Nanobody design against a DUF4426 domain

The surface this nanobody covered was a patch of beta strands, with a little adjoining loop, on a DUF4426 domain-containing protein from Pseudomonadota. It mixed small hydrophobic side chains with hydroxyl groups and charges of both signs. All structures and binding changes here were computed from predicted interfaces, and none was measured.

Target sequence: MIAFFTAILFGLGASAAELAQQSSQAGGVTVRVKPADVSGKAATWSFQVVLDTHSGDLSDDLAAAAVIVDAGGKKYSAVGWEGDAPGGHHRKGVLRFKAPSPRPHSIELRIQRPGEAAPRAFRWQLK

Starting nanobody: QVQLQESGGGLVQAGSSLRLACAATGSNLRISVMGWYRQAPGKQRGMVAIIFRNGVTAYADSVKGRFTISRDNAKNTVYLQMNSLKPEDTATYYCHAEGYRDRYGEIEELNYWGQGTQVTVSS

Computed backbone of the complex, before any changes:
């Protein structure tokens, strides 16, 4: 018996191309974000986030700092951050959200870094 | 690496209750989200209820007010209390877990599914 408990490849593979990593460099801090599963069948959404700096200290409370905004202006707060604790020059982890419902056709992830006047904004078009 | 063990399914009359349980076991893995999905013959698998490690929940509209999800983080176990069962709740119920691990300095996101447990609700 061959039991396949792996993810169905065709659906996720097709969606991955529109979900390219995005990057924001400002104030000596680089923030990179890559969405994972944002398909219409996903009940949760996740974003892989990496922060890098050559100086300073990455003290962000990323769960509190992050929000998804849809085209209609509705906001969805992050449920949590699973990754490196605040501090240091490099942090990586996953931001998790309840999947927005109904599924939007475009989203903006905003991350408000401490001391920055405007949030870092990352945008994707969704099918 | 992670195994999901479901229990609690069965055949019951409409209006009855059932409680499903699912335990996740495995090595050095943080389970972020656990939940239950269901699939009736000829239909797509759909979310029933999910619960995040911090206790935040979400439910399908069709089960709100009747089903309650809970979890024991120390045991990596999720429970689904199903009350006021209806014939349309008949399906195979699958436990699902989302987690991550650090593999060679990289965060790898993981998804695991149970084998499924049958719930049959007769009229």
């Amino acid at each position: 018996m061959i039991a396949f408990f792996t993810a169905i490849l065709f659906g996720l593979g097709a969606s991955a191309a529109e979900l390219a990593q995005q990057s924001s460099q400002a104030g000596g801090v680089t923030v990179r974000v890559k969405p994972a599963d944002v398909s219409g069948k996903a009940a949760t959404w996740s974003f892989q986030v990496v922060l890098d700096t050559h100086s300073g200290d990455l003290s962000d409370d990323l769960a509190a700092a992050a929000v998804i905004v849809d085209a209609g202006g509705k906001k969805y707060s992050a449920v949590g951050w699973e990754g490196d604790a605040p501090g240091g020059h490099h942090r990586k982890g996953v931001l998790r959200f309840k999947a927005p419902s109904p599924r939007p056709h475009s989203i903006e992830l905003r991350i408000q870094r401490p001391g920055e006047a405007a949030p870092r904004a990352f945008r994707w078009q969704l099918k | 690496q992670v195994q999901l063990q479901e229990s609690g399914g069965g055949l019951v009359q409409a209006g009855s209750s059932l409680r499903l349980a699912c335990a996740a076991t495995g090595s050095n893995l943080r389970i972020s989200v656990m939940g239950w999905y269901r699939q009736a013959p000829g239909k797509q698998r759909g979310m029933v209820a999910i619960i995040f490690r911090n206790g935040v929940t979400a439910y399908a509209d069709s089960v709100k007010g009747r089903f309650t999800i809970s979890r024991d983080n120390a045991k990596n176990t999720v429970y689904l209390q199903m009350n006021s069962l209806k014939p349309e709740d008949t399906a195979t119920y699958y436990c699902h877990a989302e987690g991550y691990r650090d593999r060679y300095g990289e965060i790898e996101e993981l998804n695991y599914w149970g084998q499924g447990t049958q719930v049959t609700v007769s009229s």

Numbering runs sequentially along each chain, with no antibody scheme. At the start, the binder's CDR1 met the target's Thr44, Glu82 and Arg96, its CDR2 lay over Ala43, Val79 and Lys98, and its CDR3 extended to Lys92 and Val94. Every swap was made in the nanobody, and each design was compared with the working design, the most favorable one up to that point.

The first swap, N54L in CDR2, was predicted to weaken binding. The binder's Asn54 had hydrogen-bonded to the backbone of the target's Val79, whereas leucine only grazed that residue. A hydrocarbon side chain cannot satisfy a backbone polar group, which probably explains the loss. A new bond from the binder's Tyr100 to the target's Glu82 backbone did not make up for it.

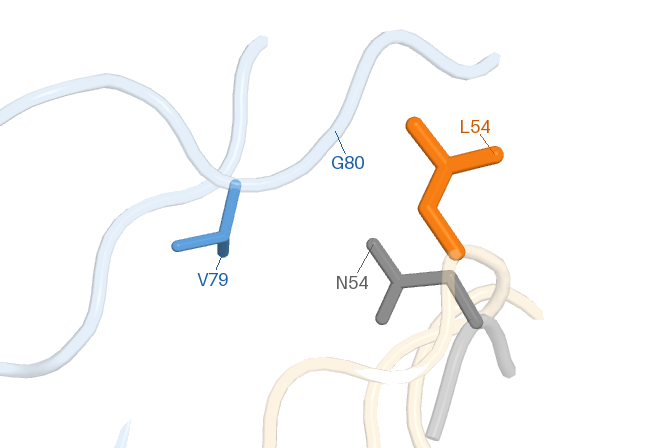
N54L beside the target's Val79 and Gly80, with the old side chain gray, the new one orange and target residues blue. Here and below, any dashes link polar atoms that lie close in one sampled model; the discussion ignores those that don't recur across predictions.

F52Y, also in CDR2, gave a poorer predicted binder. Phe52 had rested against the target's Thr44, Val79, Arg96 and Lys98. Tyrosine added a hydrogen bond to Thr44 but lost Arg96. The binder's Ser32, Val56 and Glu98 also gave up contacts, including Glu98's own bond to Thr44. The extra hydroxyl seems to have disturbed a closely fitted neighborhood.

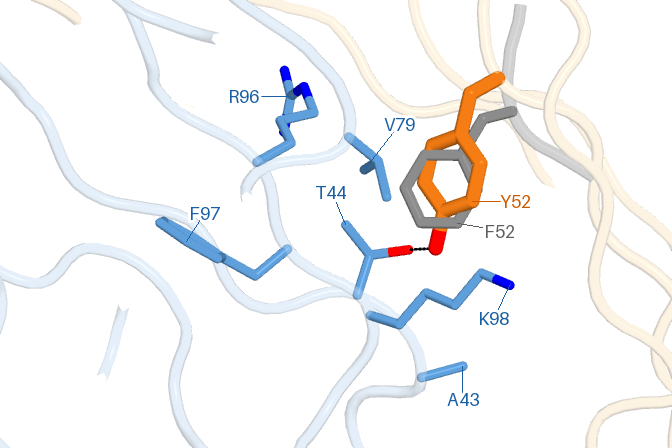
F52Y among the target's Thr44, Val79, Arg96 and Lys98.

With S32H in CDR1, predicted binding weakened sharply. Ser32 had hydrogen-bonded to the target's Glu82 and Arg96, as a hydroxyl can by both donating and accepting. The histidine design could not be placed reliably on the target, so its contacts are unknown, but the ring may have been too large for the serine's place.

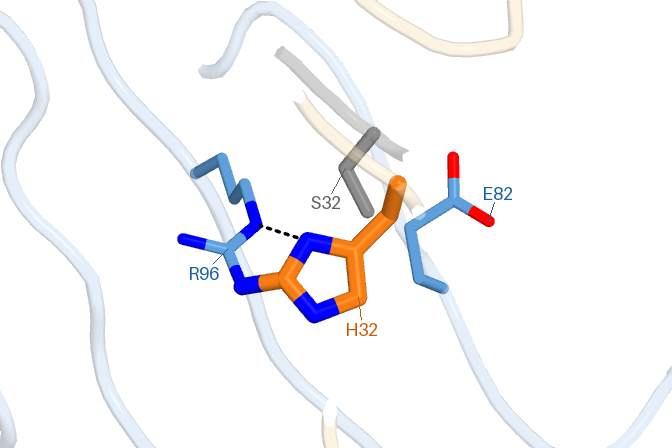
S32H with the target's Glu82 and Arg96.

V33L, one position along, made a far poorer predicted binder. Val33 had leaned on the target's Thr44, and with leucine no dependable complex emerged. Both side chains are hydrophobic, so shape is the likelier cause: leucine reaches farther and branches later.

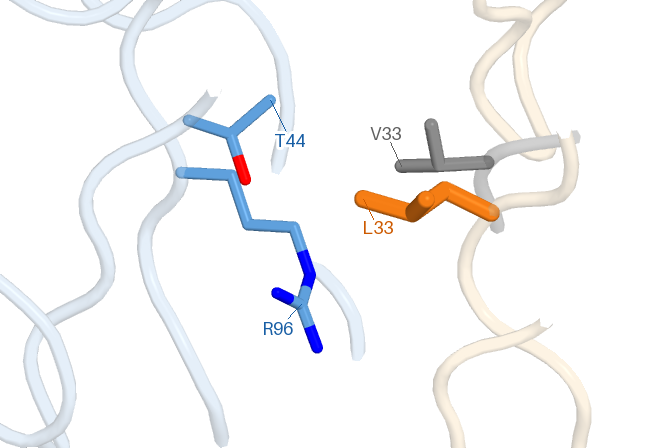
V33L near the target's Thr44 and Arg96.

The pair F52P+I107S was predicted to weaken binding greatly. Proline removed the broad aromatic contact in CDR2, while serine replaced a CDR3 isoleucine that had covered the target's Lys92 and Gly93. The binding geometry became uncertain, and either loss of nonpolar surface could have been responsible.

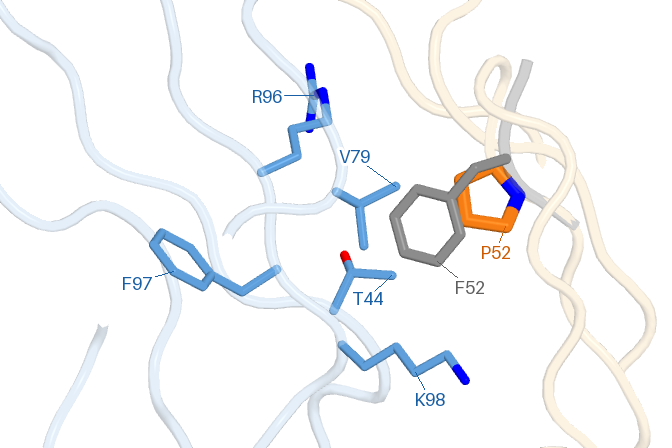
F52P near the target's Thr44, Val79, Arg96 and Lys98, with the variant overlaid on the earlier design's pose.

V33E+I50S+I107D also yielded a much poorer predicted binder. Val33, Ile50 in CDR2 and Ile107 had supplied nonpolar contact with the target's Thr44, Ala43 and Lys92–Gly93, respectively. No trustworthy arrangement was found for the variant. Polar and charged groups are costly to bury without partners, a plausible explanation that singles out none of the swaps.

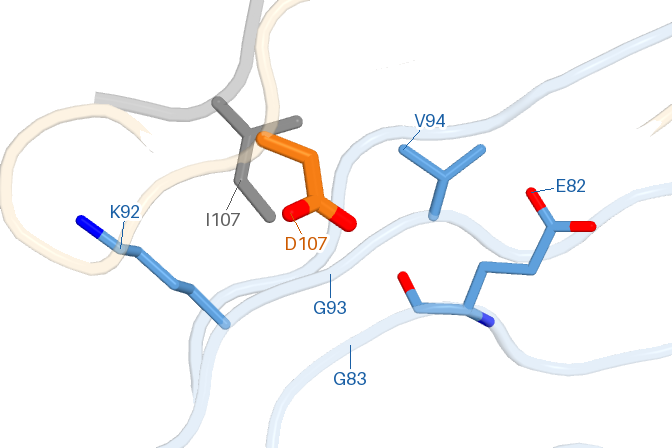
I107D near the target's Lys92, Gly93 and Val94, with the variant overlaid on the earlier design's pose.

Predicted binding weakened with T57Q+G105A. Position 57 in CDR2 kept its backbone hydrogen bond to the target's Lys98, and position 105 in CDR3 still only brushed Lys92. The binder's Arg103 and Tyr104 gained backbone bonds to Lys92, but its Asp102 came near the target's Asp84. Repulsion between those acids may have contributed, though neither swap can be blamed alone.

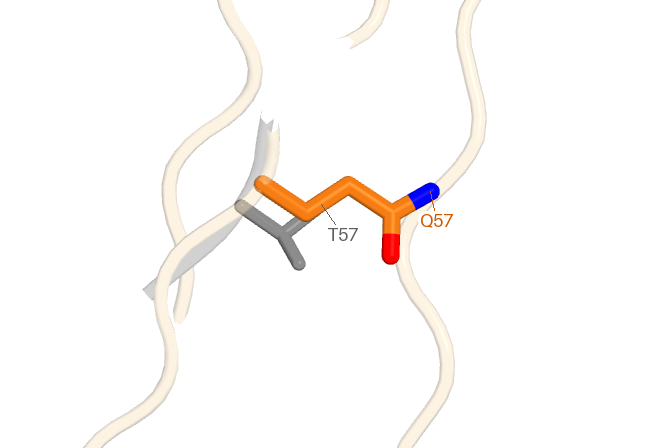
T57Q, with no target residue near enough to be drawn.

S32H+V33I+G99K was predicted to weaken binding severely, and its placement on the target was unresolved. It changed the valine against the target's Thr44 and put a long positive side chain in CDR3 where glycine had skimmed the target's Arg96. Since S32H had been very damaging alone, little could be learned about its companions.

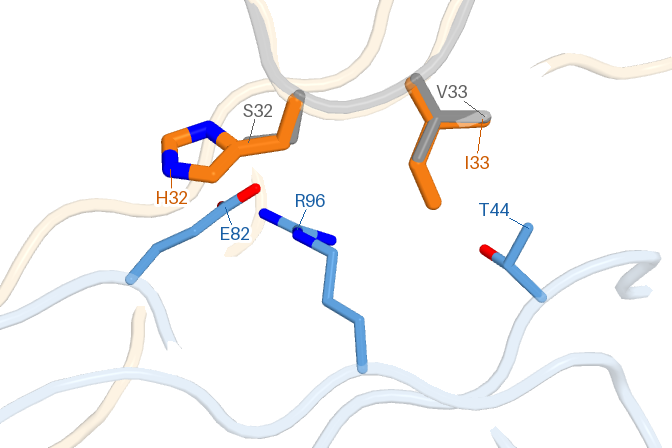
S32H+V33I near the target's Thr44, Glu82 and Arg96, with the variant overlaid on the earlier design's pose.

G105S left predicted binding essentially unchanged. Serine made no lasting contact where glycine had made only a faint one. The binder's Arg103 and Tyr104 again formed backbone bonds to the target's Lys92, and Ile107 reached the target's Val94, without net benefit. Position 105 appeared to tolerate a small side chain, and the swap was not kept.

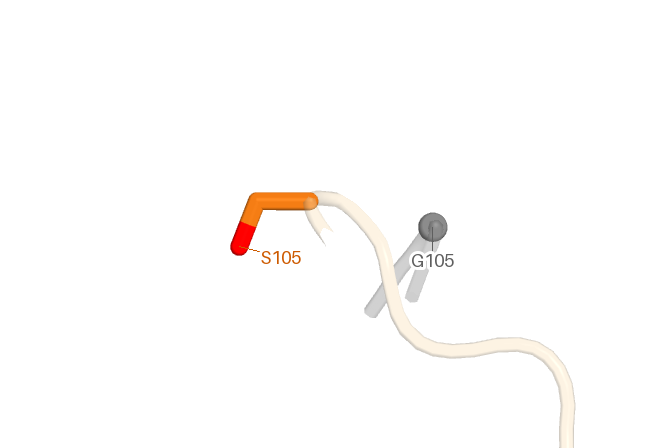
G105S, with the old binder overlaid on the new pose and no target residue close enough to draw.

G105Y+I107Q produced a far poorer predicted binder, with no reliable docking. A large ring replaced the loop glycine, and a polar amide replaced the isoleucine against the target's Lys92 and Gly93. Every design that made position 107 polar had now fared very badly, which suggested a need for hydrophobic contact, although each carried other swaps.

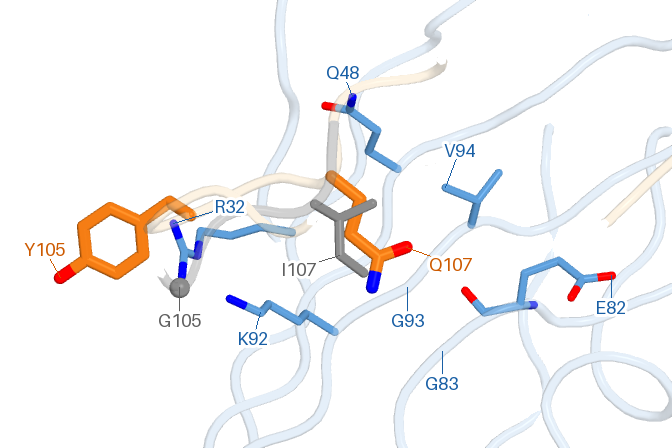
G105Y+I107Q with target residues including Gln48, Lys92, Gly93 and Val94.

Y100I in CDR3 was predicted to strengthen binding. Tyrosine had lain against the target's Glu82, and isoleucine did the same, so the contacts do not explain the gain. A compact aliphatic group may simply have fitted better than the ring. This became the working design.

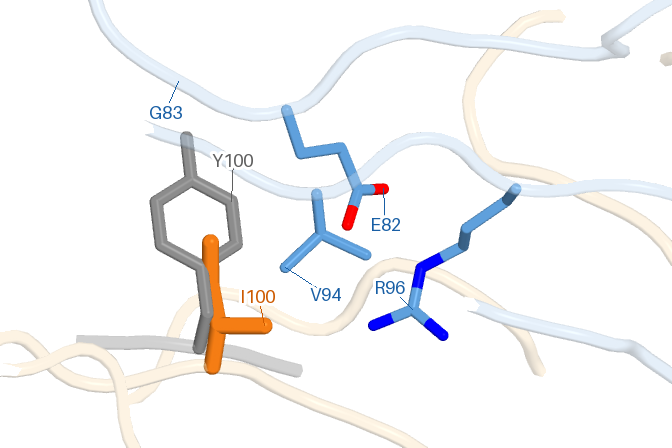
Y100I beside the target's Glu82, Gly83, Val94 and Arg96.

On that background, N54V+V56M was a much poorer predicted binder. Both CDR2 residues had met the target's Val79, Asn54 through a hydrogen bond to its backbone and Val56 through nonpolar contact. Valine cannot make that side-chain bond, and methionine is longer and more flexible than the residue it replaced. The resulting complex was too uncertain to interpret.

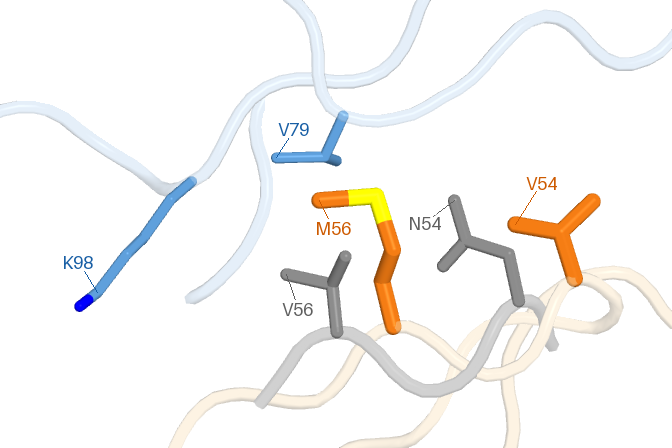
N54V+V56M near the target's Val79 and Lys98.

N54I+V56M likewise weakened predicted binding by a large margin and left the binder's position in doubt. Leucine, valine and isoleucine at 54 had all appeared in poorer designs, consistent with a need for the polar bond to the target's Val79. The larger losses shared Met56, but methionine and the early branching of valine and isoleucine could not be separated as causes.

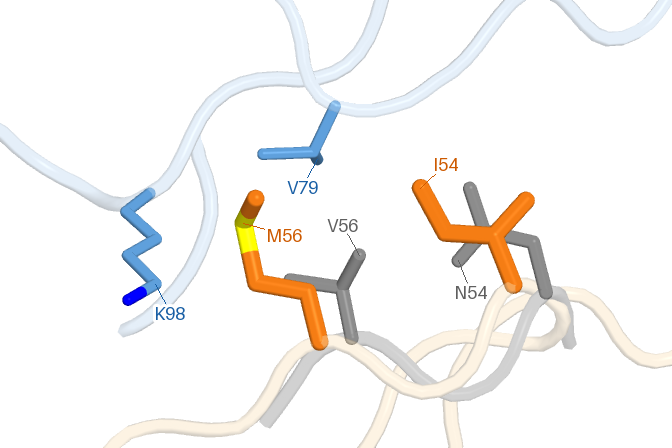
N54I+V56M near the target's Val79 and Lys98.

The CDR3 pair D102R+E109L gave a better predicted binder. Asp102 had formed a salt bridge with the target's Lys92. Arginine instead paired with the target's Asp84 and hydrogen-bonded to the Lys92 backbone, making use of its length and multiple donor groups. Glu109 had bonded to the target's Ser46, paired with Arg96 and touched Val94, while leucine settled against Ala36 and Val94. Either the reversed charge or the more nonpolar contact could have helped. Both swaps joined Y100I in the working design.

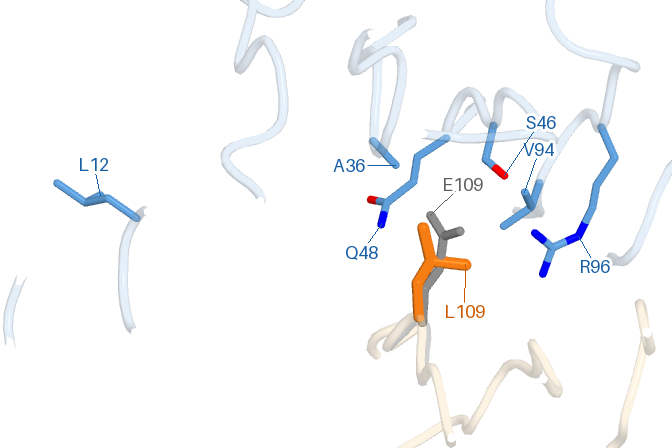
E109L among the target's Ala36, Ser46, Val94 and Arg96.

R30Y+A58D+Y104G made no appreciable difference to predicted binding. In CDR1, Tyr30 lay against the target's Glu82, where arginine had held no persistent contact. In CDR2, Asp58 touched the target's Lys98 as alanine had, without forming a salt bridge. Position 104 stayed clear of the target, and the binder's Leu109 lost the target's Ala36. Small gains and losses may have cancelled, and the working design stood.

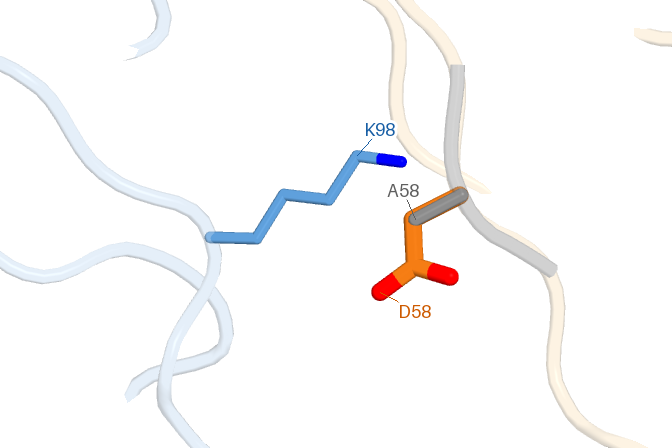
A58D next to the target's Lys98.

Predicted binding also held about level with L29V+E98D+I100L. Position 29 in CDR1 had no regular target partner either way. In CDR3, the shorter Asp98 kept Glu98's salt bridge with the target's Arg96 but no longer reached Thr44. Leu100 touched the target's Val94 as well as Glu82, and the binder's Phe52 gained the target's Phe97, while Leu109 lost Ala36 and Val94. The bond to Thr44 thus looked dispensable, at least in this combination. These swaps were not carried forward.

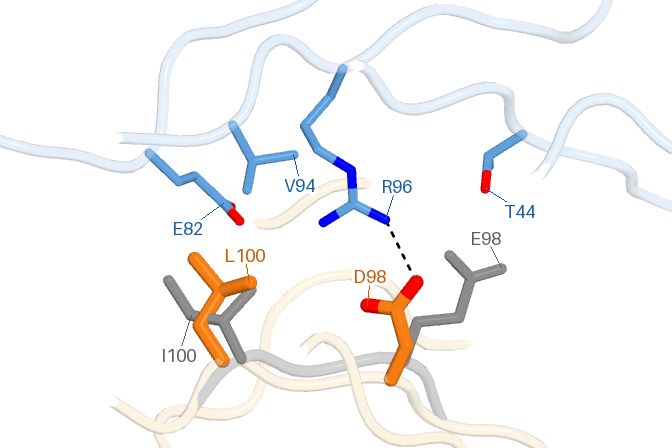
E98D+I100L with the target's Thr44, Glu82, Val94 and Arg96.

S32T+G99S was predicted to weaken binding greatly. Thr32 kept serine's hydrogen bond to the target's Arg96 but touched Glu82 without bonding to it. Ser99 lost glycine's faint contact with Arg96, and the binder's Phe52 lost that residue too, although its Arg30 gained a salt bridge with Glu82. Together with the histidine result, this suggested little spare room at 32, but Ser99 may have shared the blame.

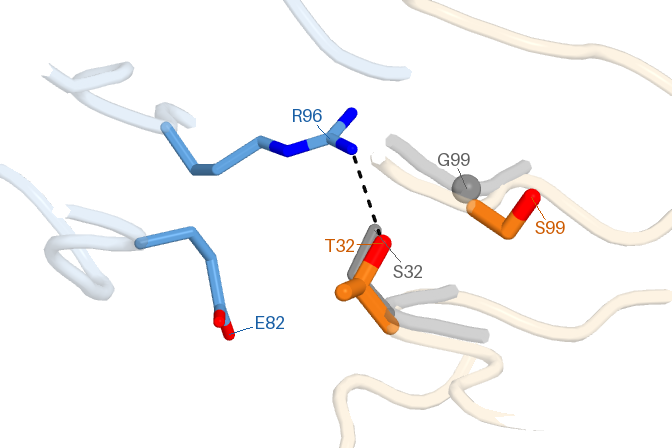
S32T+G99S beside the target's Glu82 and Arg96.

R30Y+A58D+G99A was predicted to strengthen binding. Tyr30 now hydrogen-bonded to the target's Glu82 as well as lying against it, Asp58 again touched Lys98, and Ala99 had no sustained target contact. The binder's Ile107 gained the target's Gln48, while Glu98 lost its bond to Thr44 and Leu109 left Ala36 and Val94. The earlier design with R30Y+A58D had been neutral, so alanine may have helped by shaping CDR3. That design also carried Y104G, however, so G99A was not isolated. All three swaps were kept.

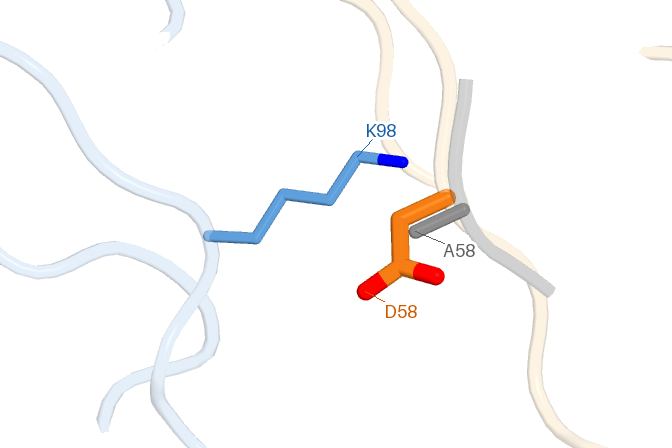
A58D against the target's Lys98.

This last design was the best overall, a far better predicted binder than the start, with a confidently modelled interface. It carried R30Y+A58D+G99A+Y100I+D102R+E109L.

Final nanobody: QVQLQESGGGLVQAGSSLRLACAATGSNLYISVMGWYRQAPGKQRGMVAIIFRNGVTDYADSVKGRFTISRDNAKNTVYLQMNSLKPEDTATYYCHAEAIRRRYGEIELLNYWGQGTQVTVSS

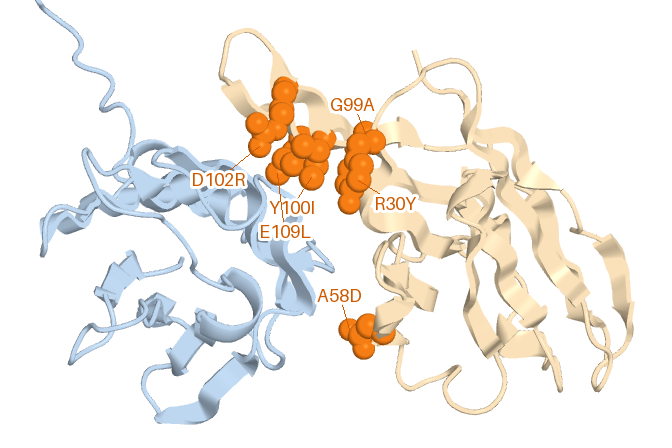
The final complex, with the target pale blue, the binder pale orange and side chains that differ from the start as orange spheres.

Against this target, the predictions favor a closely fitted polar center around its Glu82 and Arg96. That means a small serine at binder position 32 bonding to both, an acid at 98 pairing with Arg96, and an aliphatic residue at 100 in preference to tyrosine. Beside that center they favor Phe52 across the target's Thr44, Val79, Arg96 and Lys98, compact Val33 on Thr44, and Asn54 bonding to the Val79 backbone. On evidence from combined swaps only, they also favor hydrophobic Ile50 on the target's Ala43, Val56 on Val79 and Ile107 along Lys92 to Val94, with Arg102 reaching Asp84 and Tyr30 bonding to Glu82.

The predictions argue against enlarging binder positions 32 and 33, adding a hydroxyl to the ring at 52, or making 54 hydrophobic. Less directly, they disfavor polar side chains at 107 and acidic ones that approach the target's Asp84.